# Fitting a helical minibinder to an ArsR-family regulator

A protein surface that mixes hydrophobic side chains with polar and charged groups makes competing demands on a partner. Covering the hydrophobic parts releases water favorably, but every polar group buried along with them needs a new bonding partner. Here that problem is posed by a bacterial DNA-binding transcriptional regulator of the ArsR family.

Target sequence: MEVGDTFIAAFSDFFKIVGDTNRLRILFALKDGARSVSQIMDQTELPQTLVSFHLKTLRETGIVETKRSKTFVYYSVHDLQLIDDILSLSKHLEYFQPREVEFEFEWPPWKNCMMWRRDAR

Starting minibinder, 64 residues: SDILAEAMESFFRRKGMPDPKERVQKLEEKHGDDDEAIVAELMEIYGIEEEELMKEFDKDLQNQ

Co-folded model of the target and the binder:
Amino acid sequence: MEVGDTFIAAFSDFFKIVGDTNRLRILFALKDGARSVSQIMDQTELPQTLVSFHLKTLRETGIVETKRSKTFVYYSVHDLQLIDDILSLSKHLEYFQPREVEFEFEWPPWKNCMMWRRDAR
Amino acid sequence: SDILAEAMESFFRRKGMPDPKERVQKLEEKHGDDDEAIVAELMEIYGIEEEELMKEFDKDLQNQ
């Protein structure tokens, strides 16, 4: 397959959507299954409007989908393999040099991150 | 979206801005359905990050 301009533009757009800090937090909150807005808020500690705002983007782009169960709408990742694929890219953080504002913790981030230390045992 | 529009109107009203509904309408006319562009403009105007802006909007949702 030849990598042309159309593929590059589409892949760039995909990364821009999934690369948002708050959308990543929401995606990781969905790693273990479908959740309502309130459940995502509890797990991420994000405001309701922010969670709803980003879920709309994720749903409109096909990354998450909805399922009604009685009075609640539940969100789930269309294909959970996406979460594993994103995590597989984390190996590149070992040599990555961030260009943004200084971090208050040691780099790479997983040295102090409990989520990264948890194994799927 | 209707939730974002209501939150913005209530936010402008709480901050004492003149003509809250007209301010929301102008943002919607300028950006159309691009809610991310609207949010980005508000973040720039008030010099705050997205999470802080959305926390302000949440105050208005709970004070109905």

All structures and binding outcomes here are computed, not measured. Each mutant is built from the best design so far, the incumbent, and compared with it. Changes always refer to the binder.

## 1. D58L

The starting design has no reliably modelled placement on the target, so D58, in helix 4, has no assignable contacts. Replacing it with leucine is predicted to be damaging. The mutant also lacks a dependable placement, leaving the cause open.

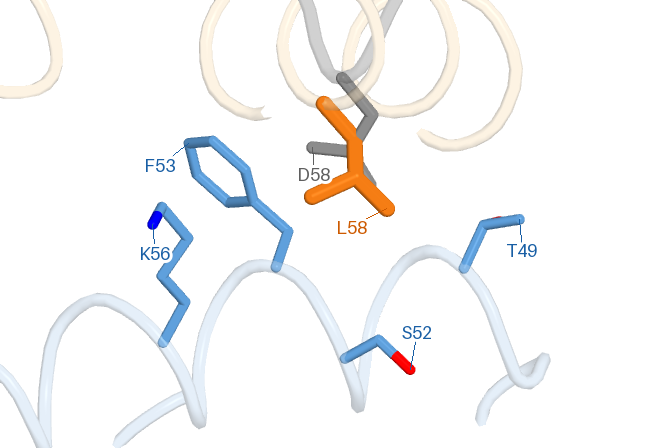
D58L near target T49, S52, F53 and K56, with the old binder laid onto the new pose (old side chain gray, new orange, target residues blue). Only one of the repeated predictions is pictured each time, with dashes for its possible hydrogen bonds; a bond that most other predictions lack is treated as absent in the text.

## 2. E36I/E50D

One glutamate, in helix 3, becomes hydrophobic, and another, in helix 4, is shortened. Neither has known partners. The mutant is expected to be a weaker binder, and its docking is too uncertain to blame either change.

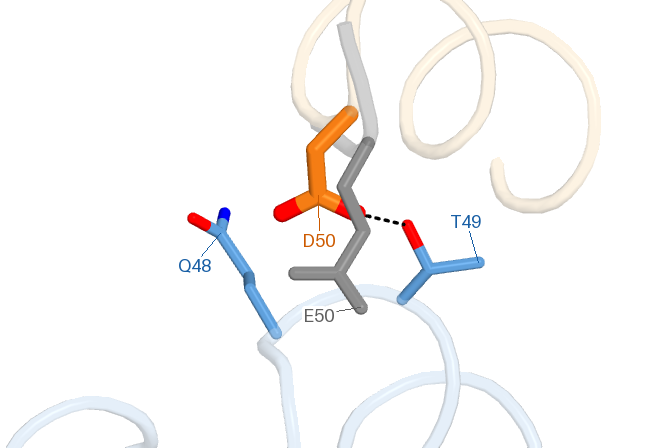
E50D near target Q48 and T49, with the old binder laid onto the new pose.

## 3. E36A/K55Y

E36 is trimmed to alanine and K55, in helix 4, becomes aromatic, again with no established contacts to lose. The prediction is that the pair is damaging. No trustworthy interface emerges to explain why.

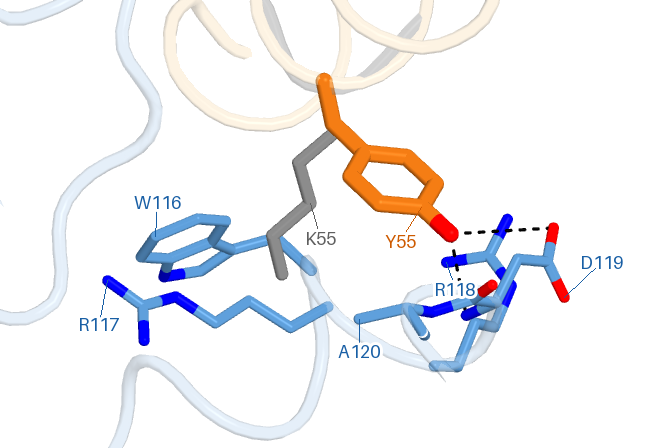
K55Y near target W116, R117, R118, D119 and A120, with the old binder laid onto the new pose.

## 4. E50T/D58N

Two helix 4 acids, both without defined partners, become neutral polar residues. A weaker binder is expected, and its position on the target stays unresolved.

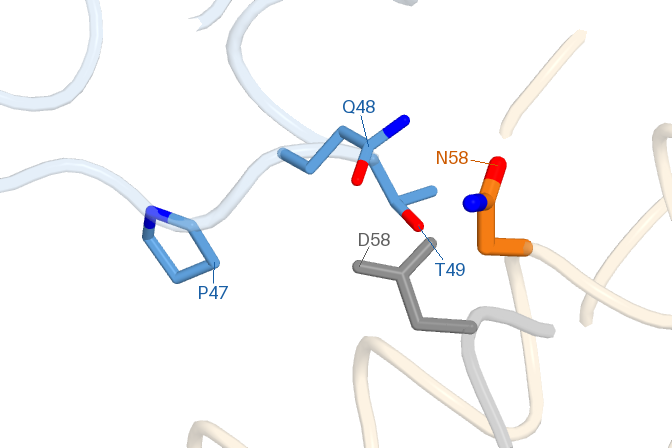
D58N near target P47, Q48 and T49.

## 5. E36A/K55R

E36A returns, paired with a change that keeps the positive charge of K55. Neither old residue has known contacts. This combination is predicted to be tolerated, with no real gain or settled docking, and the incumbent stays. Comparison with mutant 3 suggests that arginine suits position 55 better than tyrosine in this background.

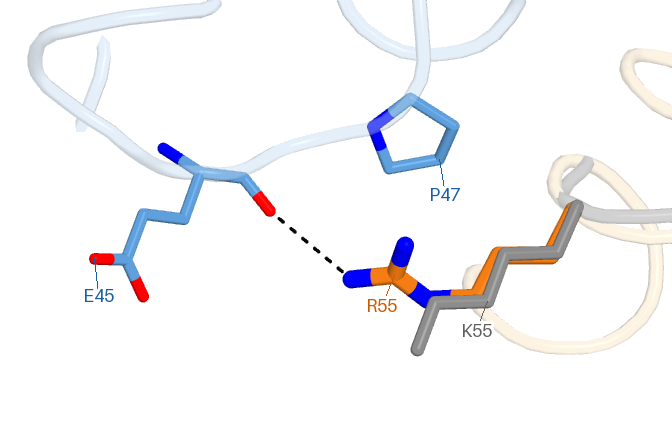
K55R near target E45 and P47.

## 6. D35Y/M54F

Aromatic rings replace D35 in helix 3 and M54 in helix 4, neither of which has defined contacts. The pair is predicted to be advantageous and becomes the incumbent.

A credible complex now appears. Binder F54 lies against target P47, T49, L50 and F53, with a backbone hydrogen bond to T49, while binder Y35 only grazes target F53. A rigid ring plausibly anchors this largely hydrophobic patch better than flexible methionine, although neither change is tested alone.

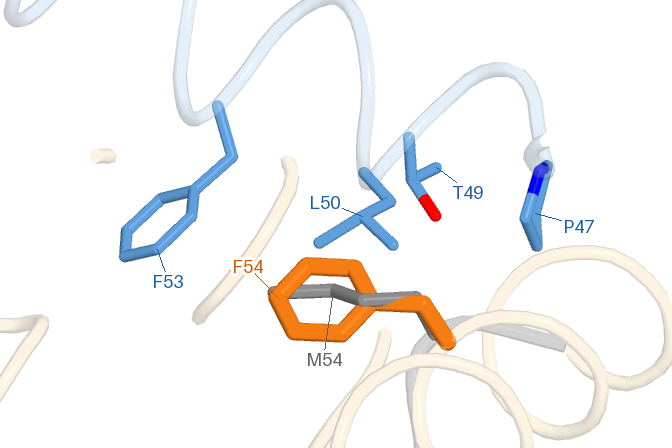
M54F with target P47, T49, L50 and F53.

## 7. E50L

Binder E50 hydrogen-bonds to target N22 and H54 and rests on L50, but sits near the like charge of target D20. Leucine here is expected to give a weaker binder.

It keeps only the contact with target L50. Elsewhere, binder I3 and F57 reach target F53 and T49, respectively, but binder E36 loses its salt bridge to target R23 and its packing against F53. These losses, with the missing hydrogen bonds, may outweigh the relief of repulsion.

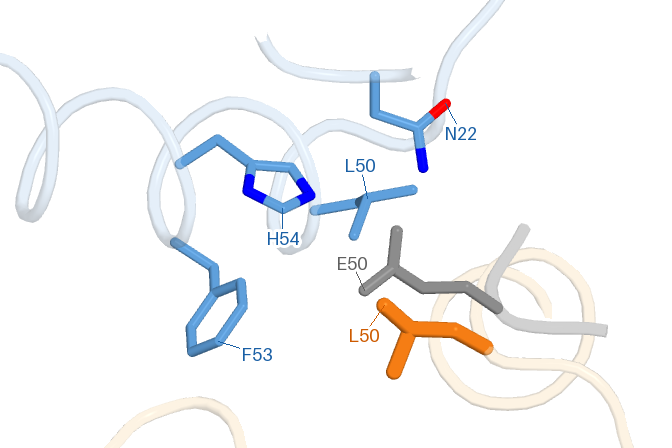
E50L with target N22, L50, F53 and H54.

## 8. V39I

V39, in helix 3, only brushes target F53. Isoleucine is predicted to be advantageous and is carried forward. It sits properly against the F53 ring, so one extra carbon probably closes a small gap while preserving the branched, hydrophobic character.

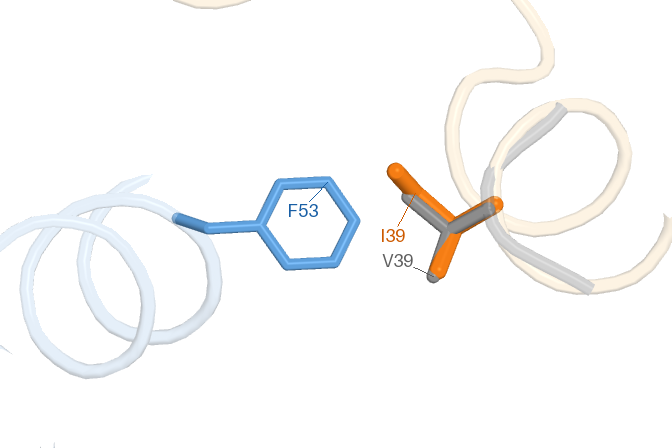
V39I with target F53.

## 9. A7G/R14H/Q25K

A7 and R14 in helix 1 and Q25 in helix 2 make no lasting contact with the target. The three changes are predicted to be tolerated, leaving the incumbent in place. The new residues also stay clear of the target. Binder I3 and F57 gain contact with target T49, and binder E51 with target L50, to no evident net benefit.

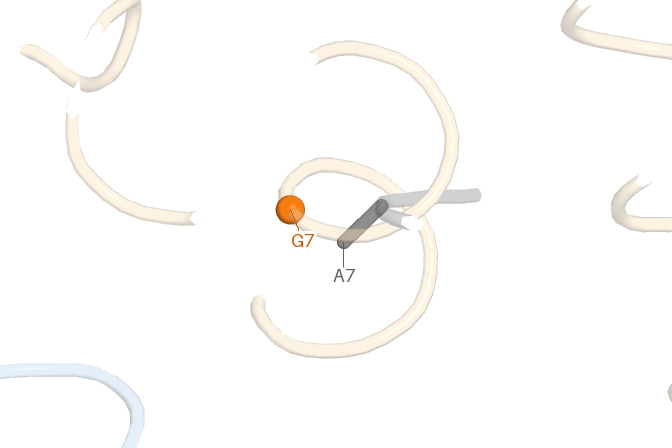
A7G, with no target residue close enough to be drawn.

## 10. E51Y

E51, in helix 4, rests against target loop residues L46 and P47. With tyrosine in its place, the mutant is expected to be a weaker binder. The ring touches the same two residues, so the contacts do not explain the decline.

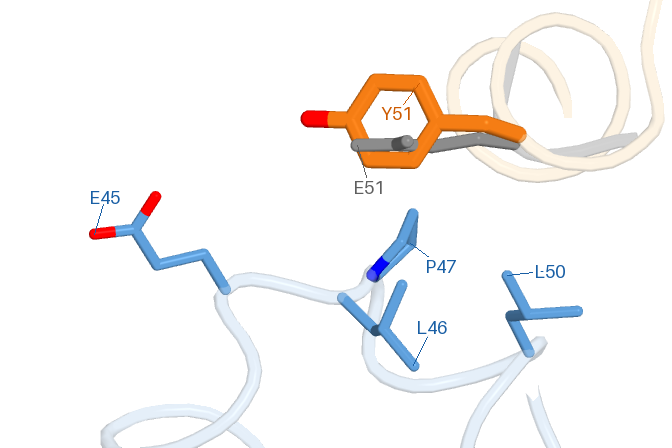
E51Y with target E45, L46, P47 and L50.

## 11. S10A/E51Y

The same change beside target L46 and P47 is joined by one at helix 1 residue S10, which has no persistent target contact. This mutant is expected to be a stronger binder, and both changes enter the incumbent.

Binder Y51 keeps the loop contacts, A10 stays off the target, and binder F57 gains target T49. Only S10A separates this mutant from the last, so it earns the credit in this background. Alanine favors helices more than serine does and may steady the fold.

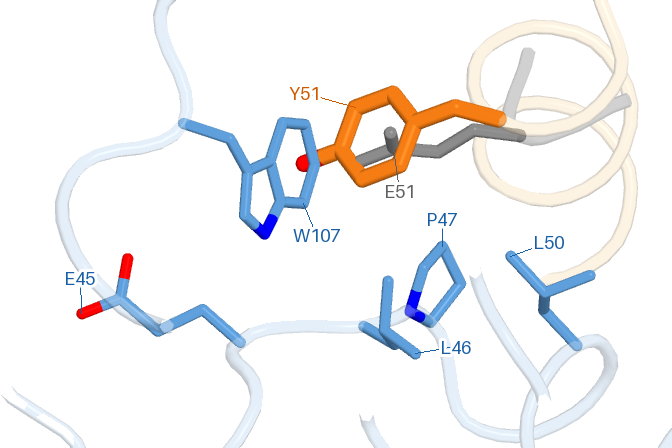
E51Y with target E45, L46, P47, L50 and W107.

## 12. Q25K/E50K/E52Q

Binder Q25 and E52 (helix 4) lie off the interface, while E50 still bonds to target N22 and H54, touches L50 and sits near D20. Together the changes are predicted to be advantageous, and all three are kept.

Binder K50 gives up the hydrogen bonds and lightly touches target D20, L50 and F53. The other two new residues remain off the target. Packing shifts: binder I3, L4 and Y35 gain target Q48, T49 and F53, respectively, while binder Y51 loses target L46, and binder F54 and K55 lose target P47. Reversing the charge near D20 may help, as may making an acidic binder less negative, but no single change can be credited.

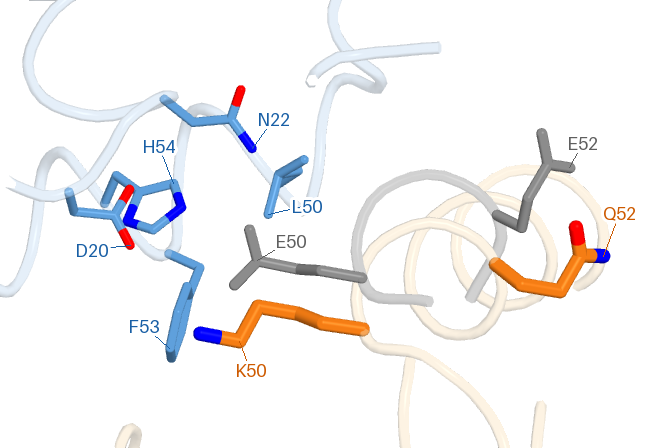
E50K and E52Q with target D20, N22, L50, F53 and H54.

## 13. L4F/E36D

Binder L4, in helix 1, covers target T49 and F53. Binder E36 forms a salt bridge with target R23, lies against F53 and hydrogen-bonds to T57. The pair is predicted to be severely damaging.

Binder F4 trades target T49 for S52 while keeping F53, and D36 merely skims F53. Binder I3 loses target Q48, though binder K55 regains target P47. Aspartate seems too short to reach the polar partners, and the bulkier ring may displace helix 1.

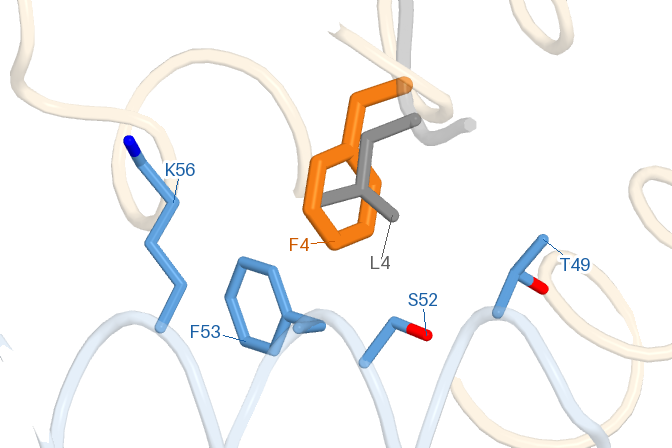
L4F with target T49, S52, F53 and K56.

## 14. E36S/F54N

Small polar residues replace E36, the partner of target R23, F53 and T57, and F54, which covers target T49, L50 and F53. A far weaker binder is expected. The model can no longer place it reliably, probably because a salt bridge and a hydrophobic anchor vanish together, though their shares cannot be separated.

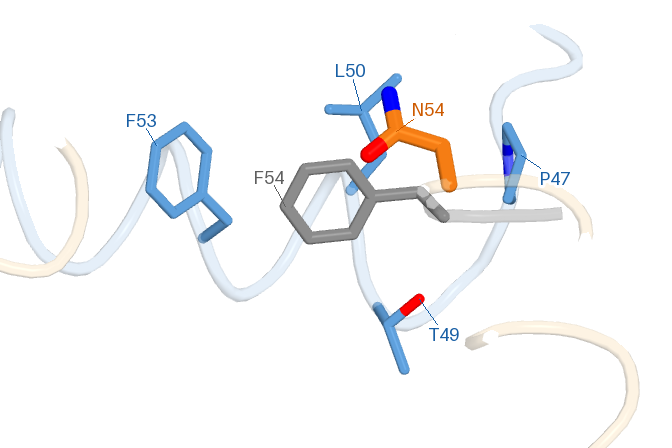
F54N near target P47, T49, L50 and F53, with the mutant laid onto the earlier design's pose.

## 15. Y51H

Binder Y51 now spans target P47, L50, A120 and R121. Histidine is predicted to be damaging. It retains only P47, suggesting that the smaller, more polar ring cannot cover the same surface.

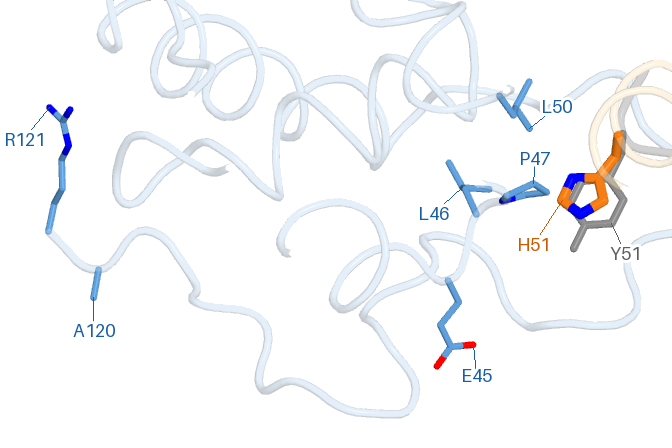
Y51H with target E45, L46, P47, L50, A120 and R121.

## 16. A7T

Binder A7 just reaches target T49. Threonine is expected to make a much weaker binder, and the docking becomes uncertain. Glycine was tolerated here in mutant 9, alongside other changes, so the likely problem is a branched side chain crowding a tight space.

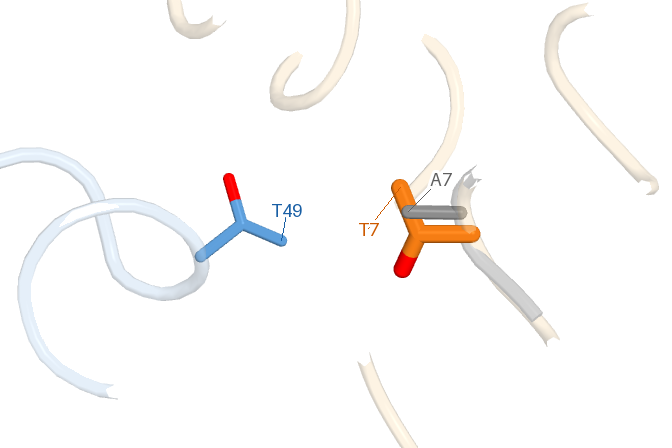
A7T near target T49, with the mutant laid onto the earlier design's pose.

## 17. L4F/E36Q

Phenylalanine again replaces the leucine on target T49 and F53, while E36, which contacts target R23, F53 and T57, keeps its length but loses its charge. The predicted effect is heavily damaging.

Binder Q36 preserves the F53 contact and T57 hydrogen bond, but not the salt bridge. Binder F4 again swaps target T49 for S52. Mutants 13 and 17 share both L4F and the lost salt bridge, so either or both could be responsible.

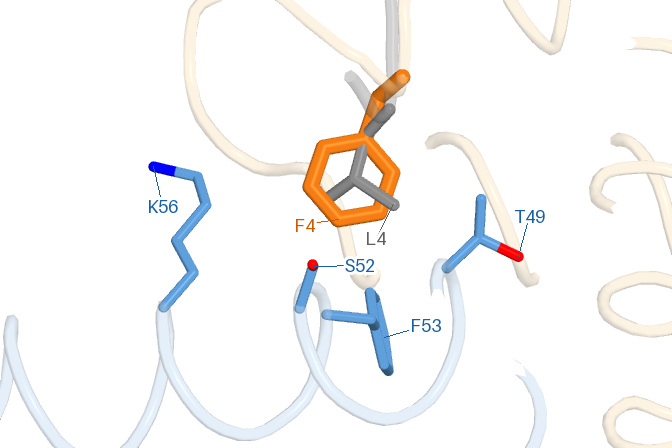
L4F with target T49, S52, F53 and K56.

## What the target asks of a binder

Mutant 12 is the best overall, carrying S10A/Q25K/D35Y/V39I/E50K/E51Y/E52Q/M54F. It is predicted to bind far better than the start, through a confidently modelled interface.

Final sequence: SDILAEAMEAFFRRKGMPDPKERVKKLEEKHGDDYEAIIAELMEIYGIEKYQLFKEFDKDLQNQ

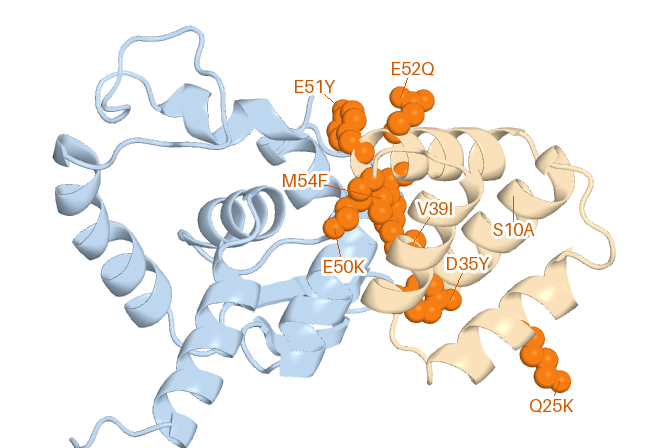
The final complex, with the target pale blue, the binder pale orange and side chains that differ from the start as orange spheres.

The predictions favor hydrophobic coverage of target T49, L50 and F53. Binder F54 spans all three, while L4, Y35 and I39 surround F53 and F57 adds to T49. At the edge, binder Y51 covers target P47, L50, A120 and R121, and outperforms histidine, although tyrosine enters successfully only together with the helix-favoring A10.

Polar groups complete the fit. The favored design has a full-length acid at binder position 36, reaching target R23 and T57, and D58, which hydrogen-bonds to the backbone of target Q48 and T49 beside binder I3's contact with Q48. It also places lysine at position 50, near target D20.

The predictions argue against leucine at binder position 50 and branched bulk at position 7. Less certainly, because the changes come in pairs, they disfavor enlarging L4, shortening or neutralizing E36, and replacing F54 with a small polar residue.